# Tuning a nanobody against a MarR family regulator

An arginine stands out on the helical surface bound here: the starting nanobody meets it with both hydrogen bonds and a salt bridge. It belongs to the target, a MarR family transcriptional regulator from Actinomycetes. The structures and outcomes below are all model predictions, untested at the bench.

Target sequence: MSATPNVNGQVIGQAHYATRAVLERQLARTGTTFHESVALNVLADSGAGVDRGHLVGRMTATLKIDDATALATVARLTGSALAEAVPGDECRIRLTDAGQELNRSIRTAVGEITARLYEGFEPEEMAVAGRLLTVLTARANAELELAGA

Starting nanobody: QVQLVESGGGLVQAGDSLRVSCAGSGFKFRLYTMGWFRQAPGKEREFVASIGTDGSTKYADSVRGRFTISRDNAESMMYLQMNSLKPEDTAVYYCAASDPWFGPTLTPGNADYWGQGTQVTVSS

Predicted starting complex, target first:
């Protein structure tokens, strides 16, 4: 009678939305959206700034959103003084001190969520799930490359 | 309390090999991207190597083919095997860890935890 659920679209989607919602509760304390948290993380890659086109590309690839949504997210960050154009190079964007502090607080929250949500799993089960989801993600991305240019 | 503790540094001669280790505690080690950075006097901290939760590895061009990163999740250990050492490899080597929620790339800006460093000195 006991059924062990298999990996499928419902299980994957529910895990994503539930874990994302846990993080979004923390983000709401500063009025930060999930898309903004991804953008902040990308911008933290380089203190000298990230090319605007590269930032948008990282966001669209990661979030599977369109360019317009990514650009609007970046505009909210610059409008909120969390990010800024690099002086003398309007094509590069960097985090302000406020943006860096916000990103650090988000990363702290992520670590705390990971510690709580992943408690008690067997290492072998975690490795199997990780391997399967990694391959599945690669296959899905390959399909998107073939279907759309 | 999260800790990353490096060990195994020392003084060696050019052409020698050396293995440095990083012990992680206070976090779920197997869920983190792990890596090594190094900093020579008067220089910025630079990426050396990283190893993802799936075992995938990345190396800086300057060490590719000479250094091998590995991890032992059961023991919460990461290693850097450094072969054919050169004087320009002289630096403090730092262990770093990053939660890959937003992606697997380890950079100074997304590193959540750092070790204190271990000195590697390569004499000619």
């Amino acid at each position: 009678m006991s059924a062990t659920p298999n990996v499928n679209g419902q299980v994957i989607g529910q895990a994503h939305y539930a874990t994302r919602a846990v993080l979004e509760r923390q983000l709401a304390r500063t009025g930060t959206t999930f898309h903004e948290s991804v953008a902040l993380n990308v911008l933290a890659d380089s203190g000298a700034g990230v090319d605007r086109g590269h930032l948008v590309g990282r966001m669209t690839a990661t979030l599977k959103i369109d360019d317009a949504t990514a650009l609007a997210t970046v505009a909210r960050l610059t409008g909120s003084a969390l990010a800024e154009a690099v002086p003398g190079d309007e094509c590069r964007i960097r985090l302000t001190d406020a943006g860096q502090e916000l990103n650090r607080s988000i990363r702290t929250a992520v670590g705390e969520i990971t510690a709580r949500l992943y408690e008690g799993f067997e290492p072998e089960e975690m490795a199997v799930a990780g391997r399967l989801l990694t391959v599945l993600t690669a296959r899905a991305n390959a399909e998107l490359e073939l279907a759309g240019a | 309390q999260v800790q990353l503790v490096e060990s195994g540094g020392g003084l060696v001669q050019a052409g020698d090999s050396l293995r440095v280790s990083c012990a992680g505690s206070g976090f779920k080690f197997r869920l983190y991207t792990m890596g090594w950075f190094r900093q020579a006097p008067g220089k910025e901290r630079e990426f050396v190597a990283s190893i993802g939760t799936d075992g995938s590895t990345k190396y800086a061009d300057s060490v590719r083919g000479r250094f091998t990163i590995s991890r032992d999740n059961a023991e919460s250990m990461m290693y850097l095997q450094m072969n054919s050492l050169k004087p320009e490899d002289t630096a403090v080597y730092y262990c770093a860890a990053s939660d890959p929620w937003f992606g697997p790339t380890l950079t100074p800006g997304n590193a959540d935890y750092w070790g204190q460093g271990t000195q590697v000195t390569v004499s000619s």

Numbering is sequential along each chain, not by an antibody scheme. Changes are always in the binder, and the residues it contacts are always the target's. Each round modifies the running best and is compared with it.

## Round 1: Leu31Thr + Trp101Lys

Leu31 in CDR1 rests on the target's Thr114 and Tyr118, while Trp101 in CDR3 lies against Thr19, Leu23, Val110 and Ile113. The pair scores far below the start, with no reliable binding pose. Putting a charge in that greasy patch is probably costly, though losing the leucine may matter too.

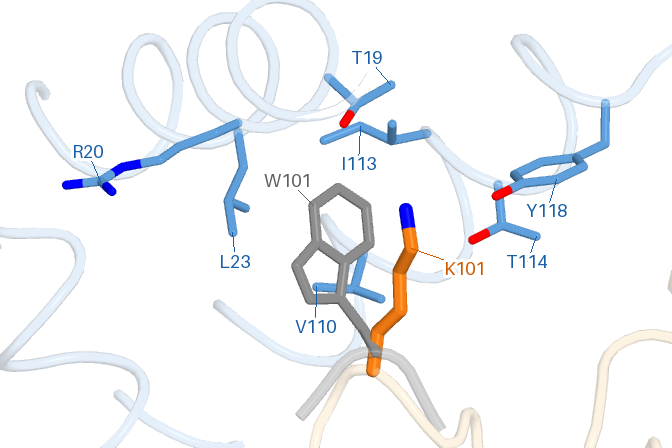
Trp101Lys laid onto the earlier pose near Thr19, Leu23, Val110 and Ile113, with the old side chain gray, the new one orange and target residues blue. In every panel, a dashed line is a polar contact in that particular model; the text goes by what most predictions agree on, which may be fewer bonds.

## Round 2: Ser98Val + Asn110Ser

Both CDR3 residues hydrogen-bond to the target's Arg107, Asn110 through its backbone. These changes are predicted to be very harmful, and no convincing complex forms. Valine lacks serine's hydroxyl, but either change could be responsible.

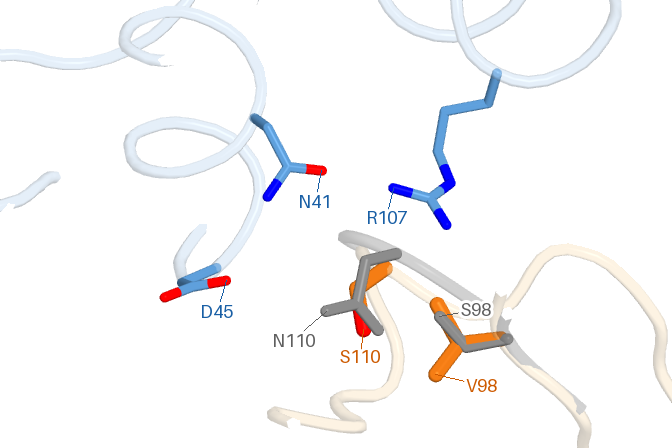
Ser98Val + Asn110Ser laid onto the earlier pose near Asn41, Asp45 and Arg107.

## Round 3: Lys28Trp + Asp99Asn

In CDR1, Lys28 touches the target's Ala115 and Tyr118 and forms a salt bridge with Glu119. In CDR3, Asp99 contacts Val110 and hydrogen-bonds to Thr114 and, through its backbone, Arg107.

The pair is expected to enhance affinity and becomes the running best. Trp28 lies across Thr114, Ala115 and Glu119 and hydrogen-bonds to the Ala115 backbone, while Asn99 keeps the aspartate's contacts. The broad ring may more than repay the lost salt bridge, but the credit cannot be divided.

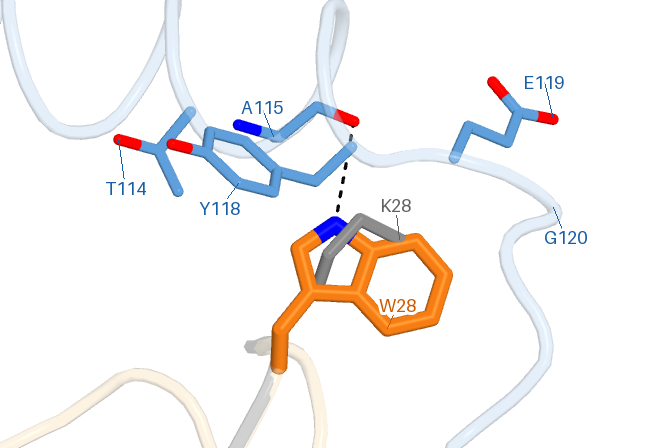
Lys28Trp beside Thr114, Ala115, Tyr118 and Glu119.

## Round 4: Thr107Ser + Pro108Val

In CDR3, Thr107 leans on the target's Asp45, and Pro108 has no lasting contact. This variant scores above the running best and replaces it.

Ser107 adds a hydrogen bond to Asp45, and the binder's Asn110 gains bonds to Asn41 and Asn103. Val108 makes no steady contact either, so the changes may together let the loop settle closer to these polar residues.

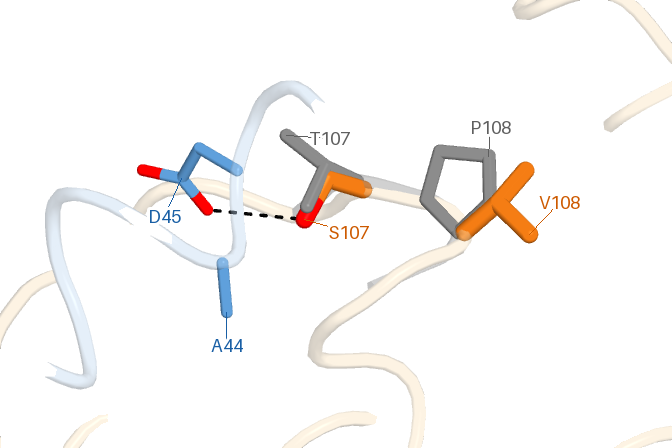
Thr107Ser + Pro108Val near Ala44 and Asp45.

## Round 5: Arg30Tyr

Arg30 in CDR1 now lies against the target's Pro123 and Met126. Tyrosine is predicted to be helpful and is carried forward.

It keeps the same partners, and the binder's Trp28 gains a hydrogen bond to the Thr114 backbone. An aromatic ring plausibly suits these nonpolar surfaces better than a flexible, charged chain.

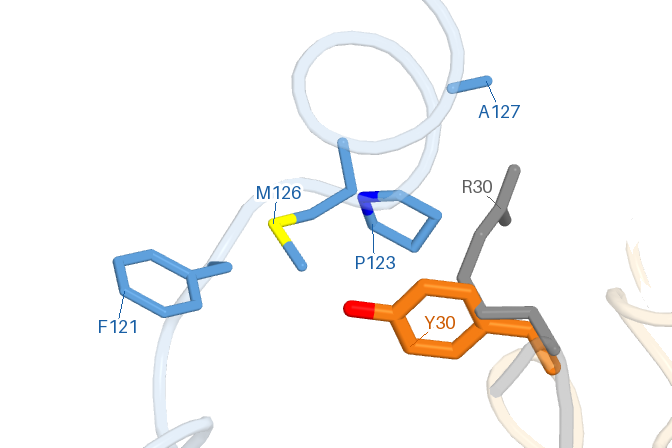
Arg30Tyr beside Pro123 and Met126.

## Round 6: Ser98Trp

By now Ser98 only grazes the target's Arg107. Tryptophan is expected to reduce affinity sharply.

The ring merely brushes Asn41 and Arg107, while the binder's Asn110 loses its bonds to Asn41 and Phe102 trades Ile106 for Phe34. The bulk seems to displace the loop.

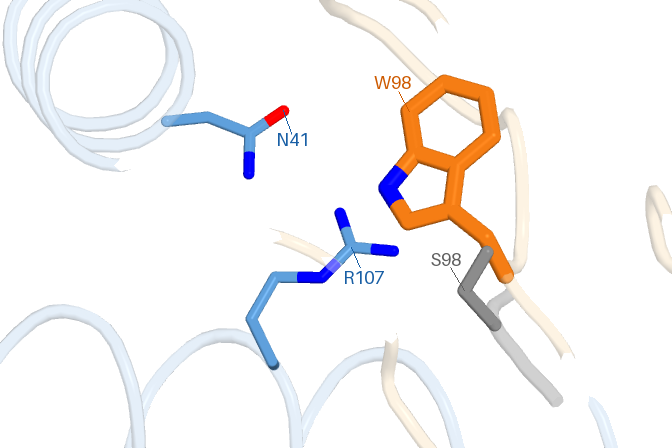
Ser98Trp near Asn41 and Arg107.

## Round 7: Ser98Gln + Trp101Ser

Ser98 skims the target's Arg107, and Trp101 covers Thr19, Leu23, Val110 and Ile113. The variant scores far below the running best and has no dependable pose. Serine, like lysine earlier, probably cannot replace the ring's hydrophobic surface, although Gln98 may share the blame.

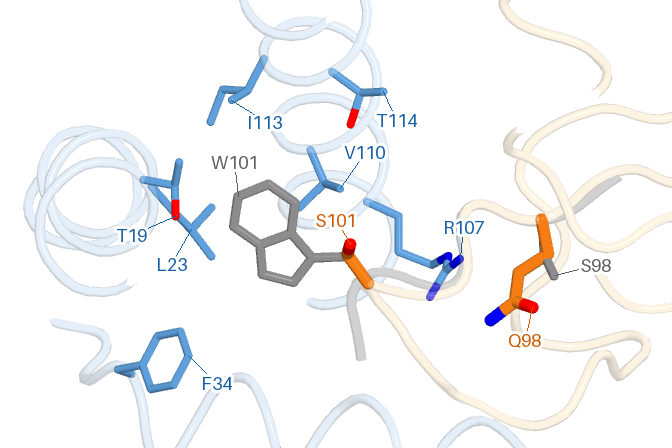
Ser98Gln + Trp101Ser laid onto the earlier pose near Leu23, Arg107, Val110 and Ile113.

## Round 8: Asp112Glu

Asp112 in CDR3 forms a salt bridge with the target's Arg107. Lengthening it is predicted to be harmful.

Glu112 keeps the bridge and adds packing, and the binder's Ser98 regains its bond to Arg107. These contacts do not explain the loss.

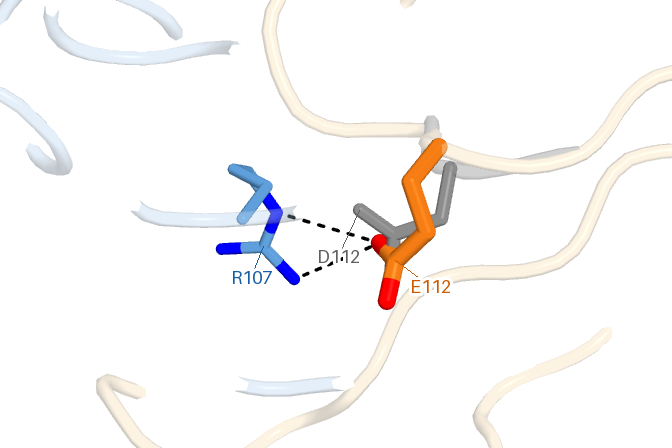
Asp112Glu beside Arg107.

## Round 9: Tyr32Asp + Asn99Ser

Tyr32 in CDR1 lightly touches the target's Gly111, while Asn99 engages Arg107, Val110 and Thr114. The pair is predicted to be very harmful, leaving the pose uncertain. Serine may fall short of Thr114, or the tyrosine may support the binder's loops.

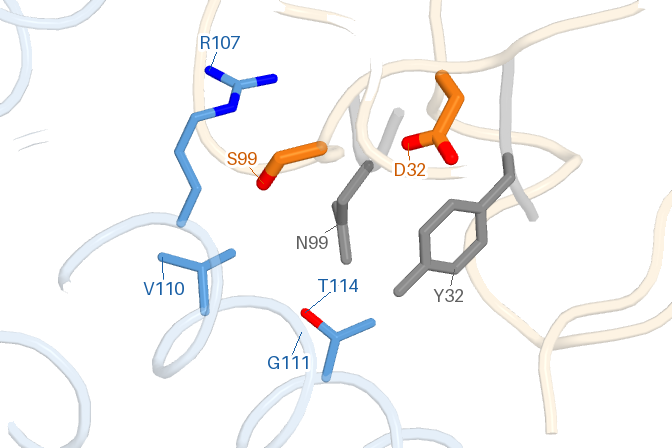
Tyr32Asp + Asn99Ser near Arg107, Val110, Gly111 and Thr114.

## Round 10: Asn110Gly + Tyr113Ser

Asn110 hydrogen-bonds to the target's Asn41, Asp45, Asn103 and Arg107, whereas Tyr113 in CDR3 just reaches Gly111. A large reduction in affinity is expected.

Gly110 retains only the backbone bond to Arg107, Ser113 loses touch, and the binder's Asn99 lets go of Arg107. Removing the amide's network is a likely contributor.

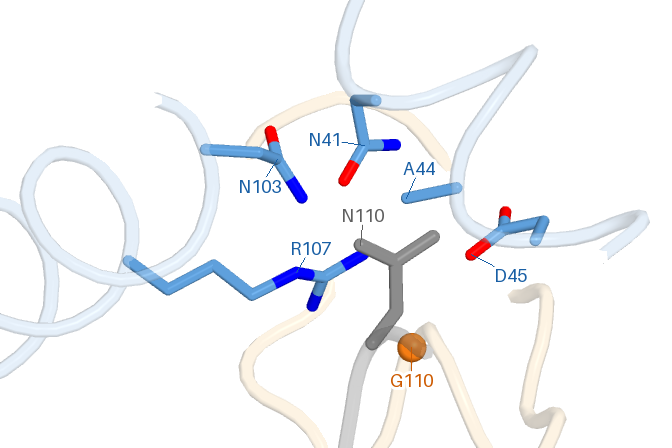
Asn110Gly near Asn41, Asp45, Asn103 and Arg107.

## Round 11: Ser98Asp + Tyr113Asn

These residues make glancing contact with the target's Arg107 and Gly111, respectively. The variant scores far below the running best.

Asp98 gains a salt bridge to Arg107, but Asn113 has no steady partner, and the binder's Phe102 slips off Ser37, Asn41 and Ile106. The new bridge apparently cannot offset the disturbed packing.

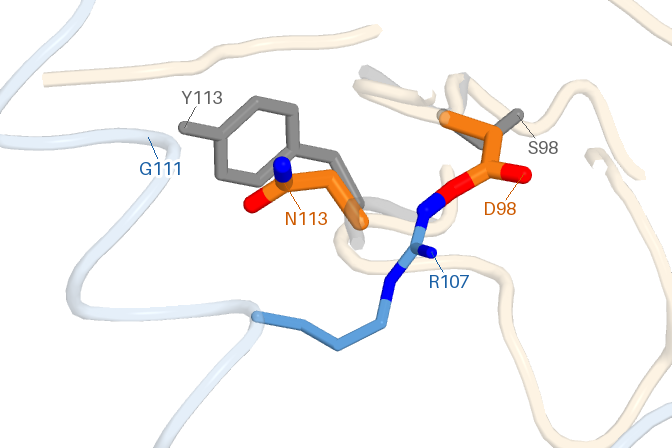
Ser98Asp + Tyr113Asn near Arg107 and Gly111.

## Round 12: Asn99Leu + Phe102Lys

Asn99 bonds to the target's Thr114 and Arg107, and Phe102 in CDR3 nestles among Leu23, Ser37, Val38, Asn41, Ile106 and Val110. The changes are predicted to be severely harmful, and no credible pose emerges. Leucine's side chain cannot hydrogen-bond and lysine brings charge into a largely hydrophobic pocket, so either could be the cause.

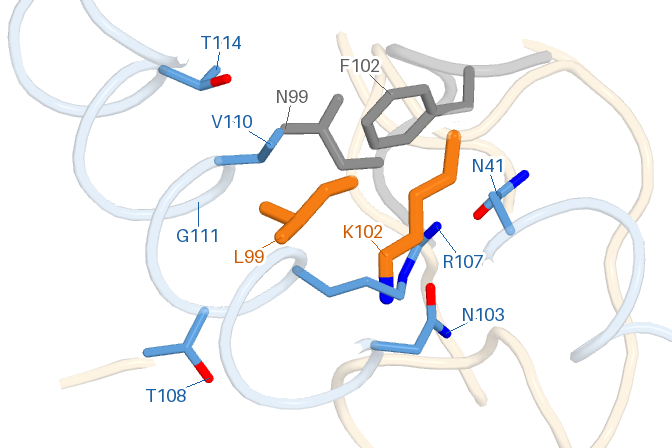
Asn99Leu + Phe102Lys laid onto the earlier pose near Asn41, Arg107, Val110 and Thr114.

## Round 13: Ser98Ile + Asn110Ser

Ser98 sits at the edge of the target's Arg107, and Asn110 links Asn41, Asp45, Asn103 and Arg107. This pair scores below the running best.

Ile98 hardly touches Arg107, Ser110 only brushes Ala44 and Asp45, and the binder's Phe102 shifts toward His16 and Phe34. Serine is probably too short to maintain the network, though isoleucine may also move the loop.

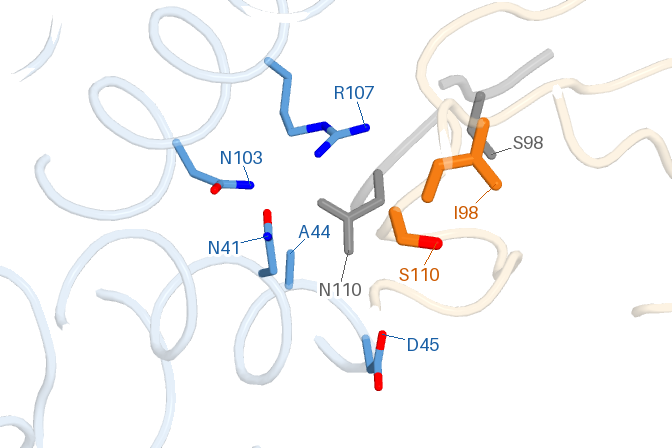
Ser98Ile + Asn110Ser near Asn41, Ala44, Asp45 and Arg107.

## Round 14: Asn99Asp + Asp112His

Asn99 contacts the target's Arg107, Val110 and Thr114, and Asp112 pairs with Arg107. Affinity is expected to drop steeply, and the pose becomes unreliable. Aspartate at 99 supported a pose in the starting design, which casts suspicion on the lost charge at 112.

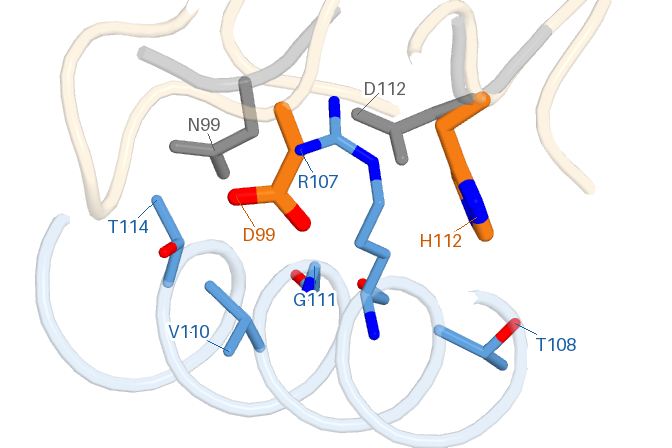
Asn99Asp + Asp112His near Arg107, Val110 and Thr114.

## Round 15: Asp112Gly

This changes only the acid paired with the target's Arg107. Glycine scores far below the running best and yields no trustworthy pose. The salt bridge appears important, although added backbone flexibility could contribute.

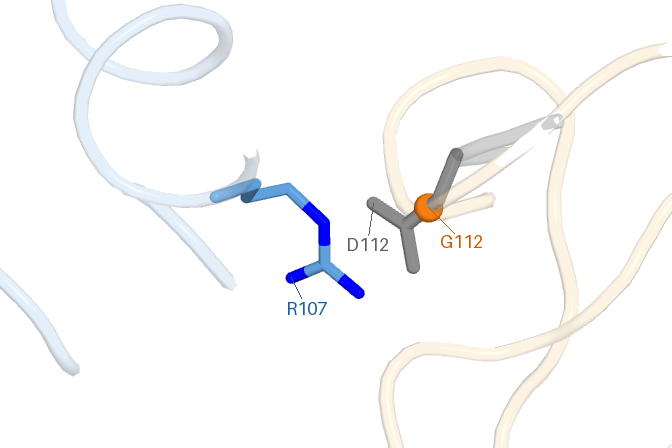
Asp112Gly near Arg107.

## Round 16: Trp28Lys + Tyr30Arg

Trp28 spans the target's Thr114, Ala115, Tyr118 and Glu119, and Tyr30 covers Pro123 and Met126. Restoring the original residues is predicted to be harmful.

Lys28 touches only Ala115 and Tyr118, without the ring's hydrogen bonds or its own former salt bridge, and Arg30 keeps only Pro123. Flat rings seem to cover this surface better.

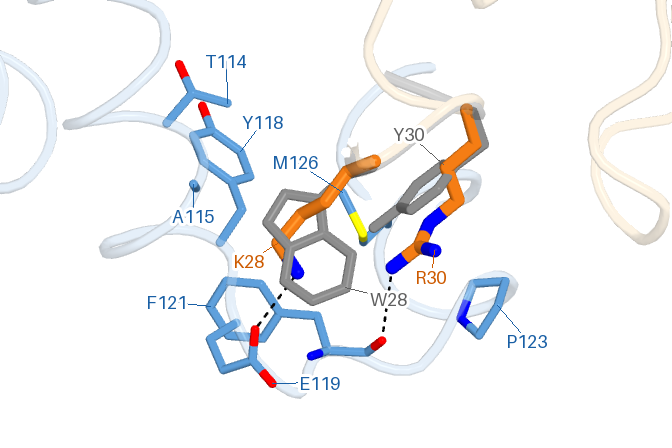
Trp28Lys + Tyr30Arg near Ala115, Tyr118, Glu119, Pro123 and Met126.

## Round 17: Tyr30His + Gly109Ser

Tyr30 rests on the target's Pro123 and Met126, while Gly109 in CDR3 grazes Ala44 and Asn103. The pair is expected to reduce affinity.

Ser109 settles against Ala44, but His30 misses Met126. The smaller, more polar ring may fit less well, or the loop may need its glycine.

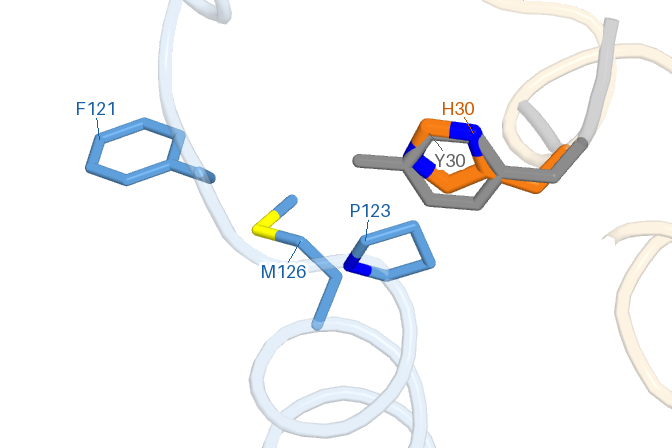
Tyr30His near Pro123 and Met126.

## Round 18: Asn110Arg

Asn110 hydrogen-bonds to the target's Asn41, Asp45, Asn103 and Arg107. Arginine scores below it.

Arg110 forms a salt bridge with Asp45 and keeps the backbone bond to Arg107, but loses the bonds to Asn41 and Asn103 and approaches the target's Arg58. Those losses and the like-charge repulsion probably outweigh the bridge.

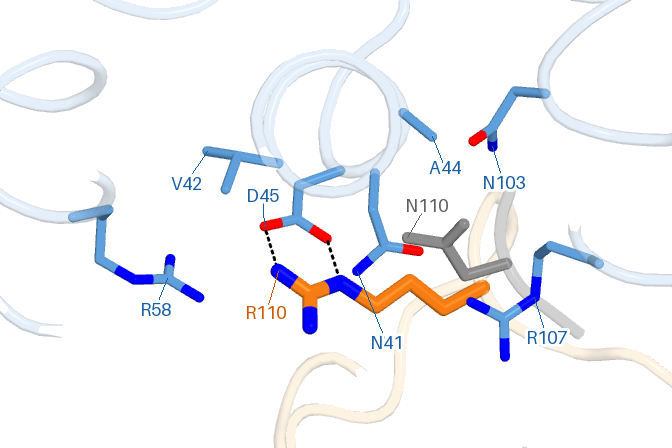
Asn110Arg near Asn41, Asp45, Arg58, Asn103 and Arg107.

## What this target wants

The overall best comes from round 5 and carries Lys28Trp + Arg30Tyr + Asp99Asn + Thr107Ser + Pro108Val. It scores far above the start, with a confidently predicted interface.

Final nanobody: QVQLVESGGGLVQAGDSLRVSCAGSGFWFYLYTMGWFRQAPGKEREFVASIGTDGSTKYADSVRGRFTISRDNAESMMYLQMNSLKPEDTAVYYCAASNPWFGPTLSVGNADYWGQGTQVTVSS

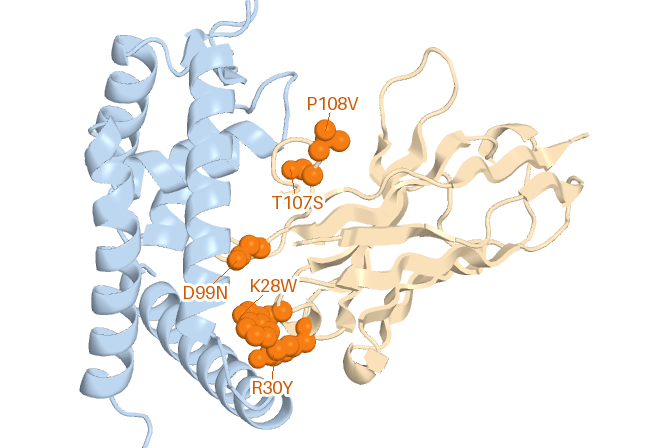
The final complex, with the target pale blue, the binder pale orange and the changed side chains as orange spheres.

The predictions favor large aromatics in CDR1: Trp28 along the target's Thr114 to Glu119, and Tyr30 on Pro123 and Met126, with the binder's Leu31 against Tyr118. In CDR3 they favor keeping Trp101 and Phe102 on the hydrophobic surface around Leu23 and Val110, though neither was changed alone.

The favored polar residues are compact: Asp112 for the target's Arg107, Asn110 for Asn41, Asp45 and Asn103, Ser107 for Asp45, and Asn99 for Thr114. The predictions argue against enlarging the binder's Ser98, replacing its CDR3 aromatics with small or charged residues, removing or lengthening the acid at 112, and trading Asn110's hydrogen bonds for a salt bridge.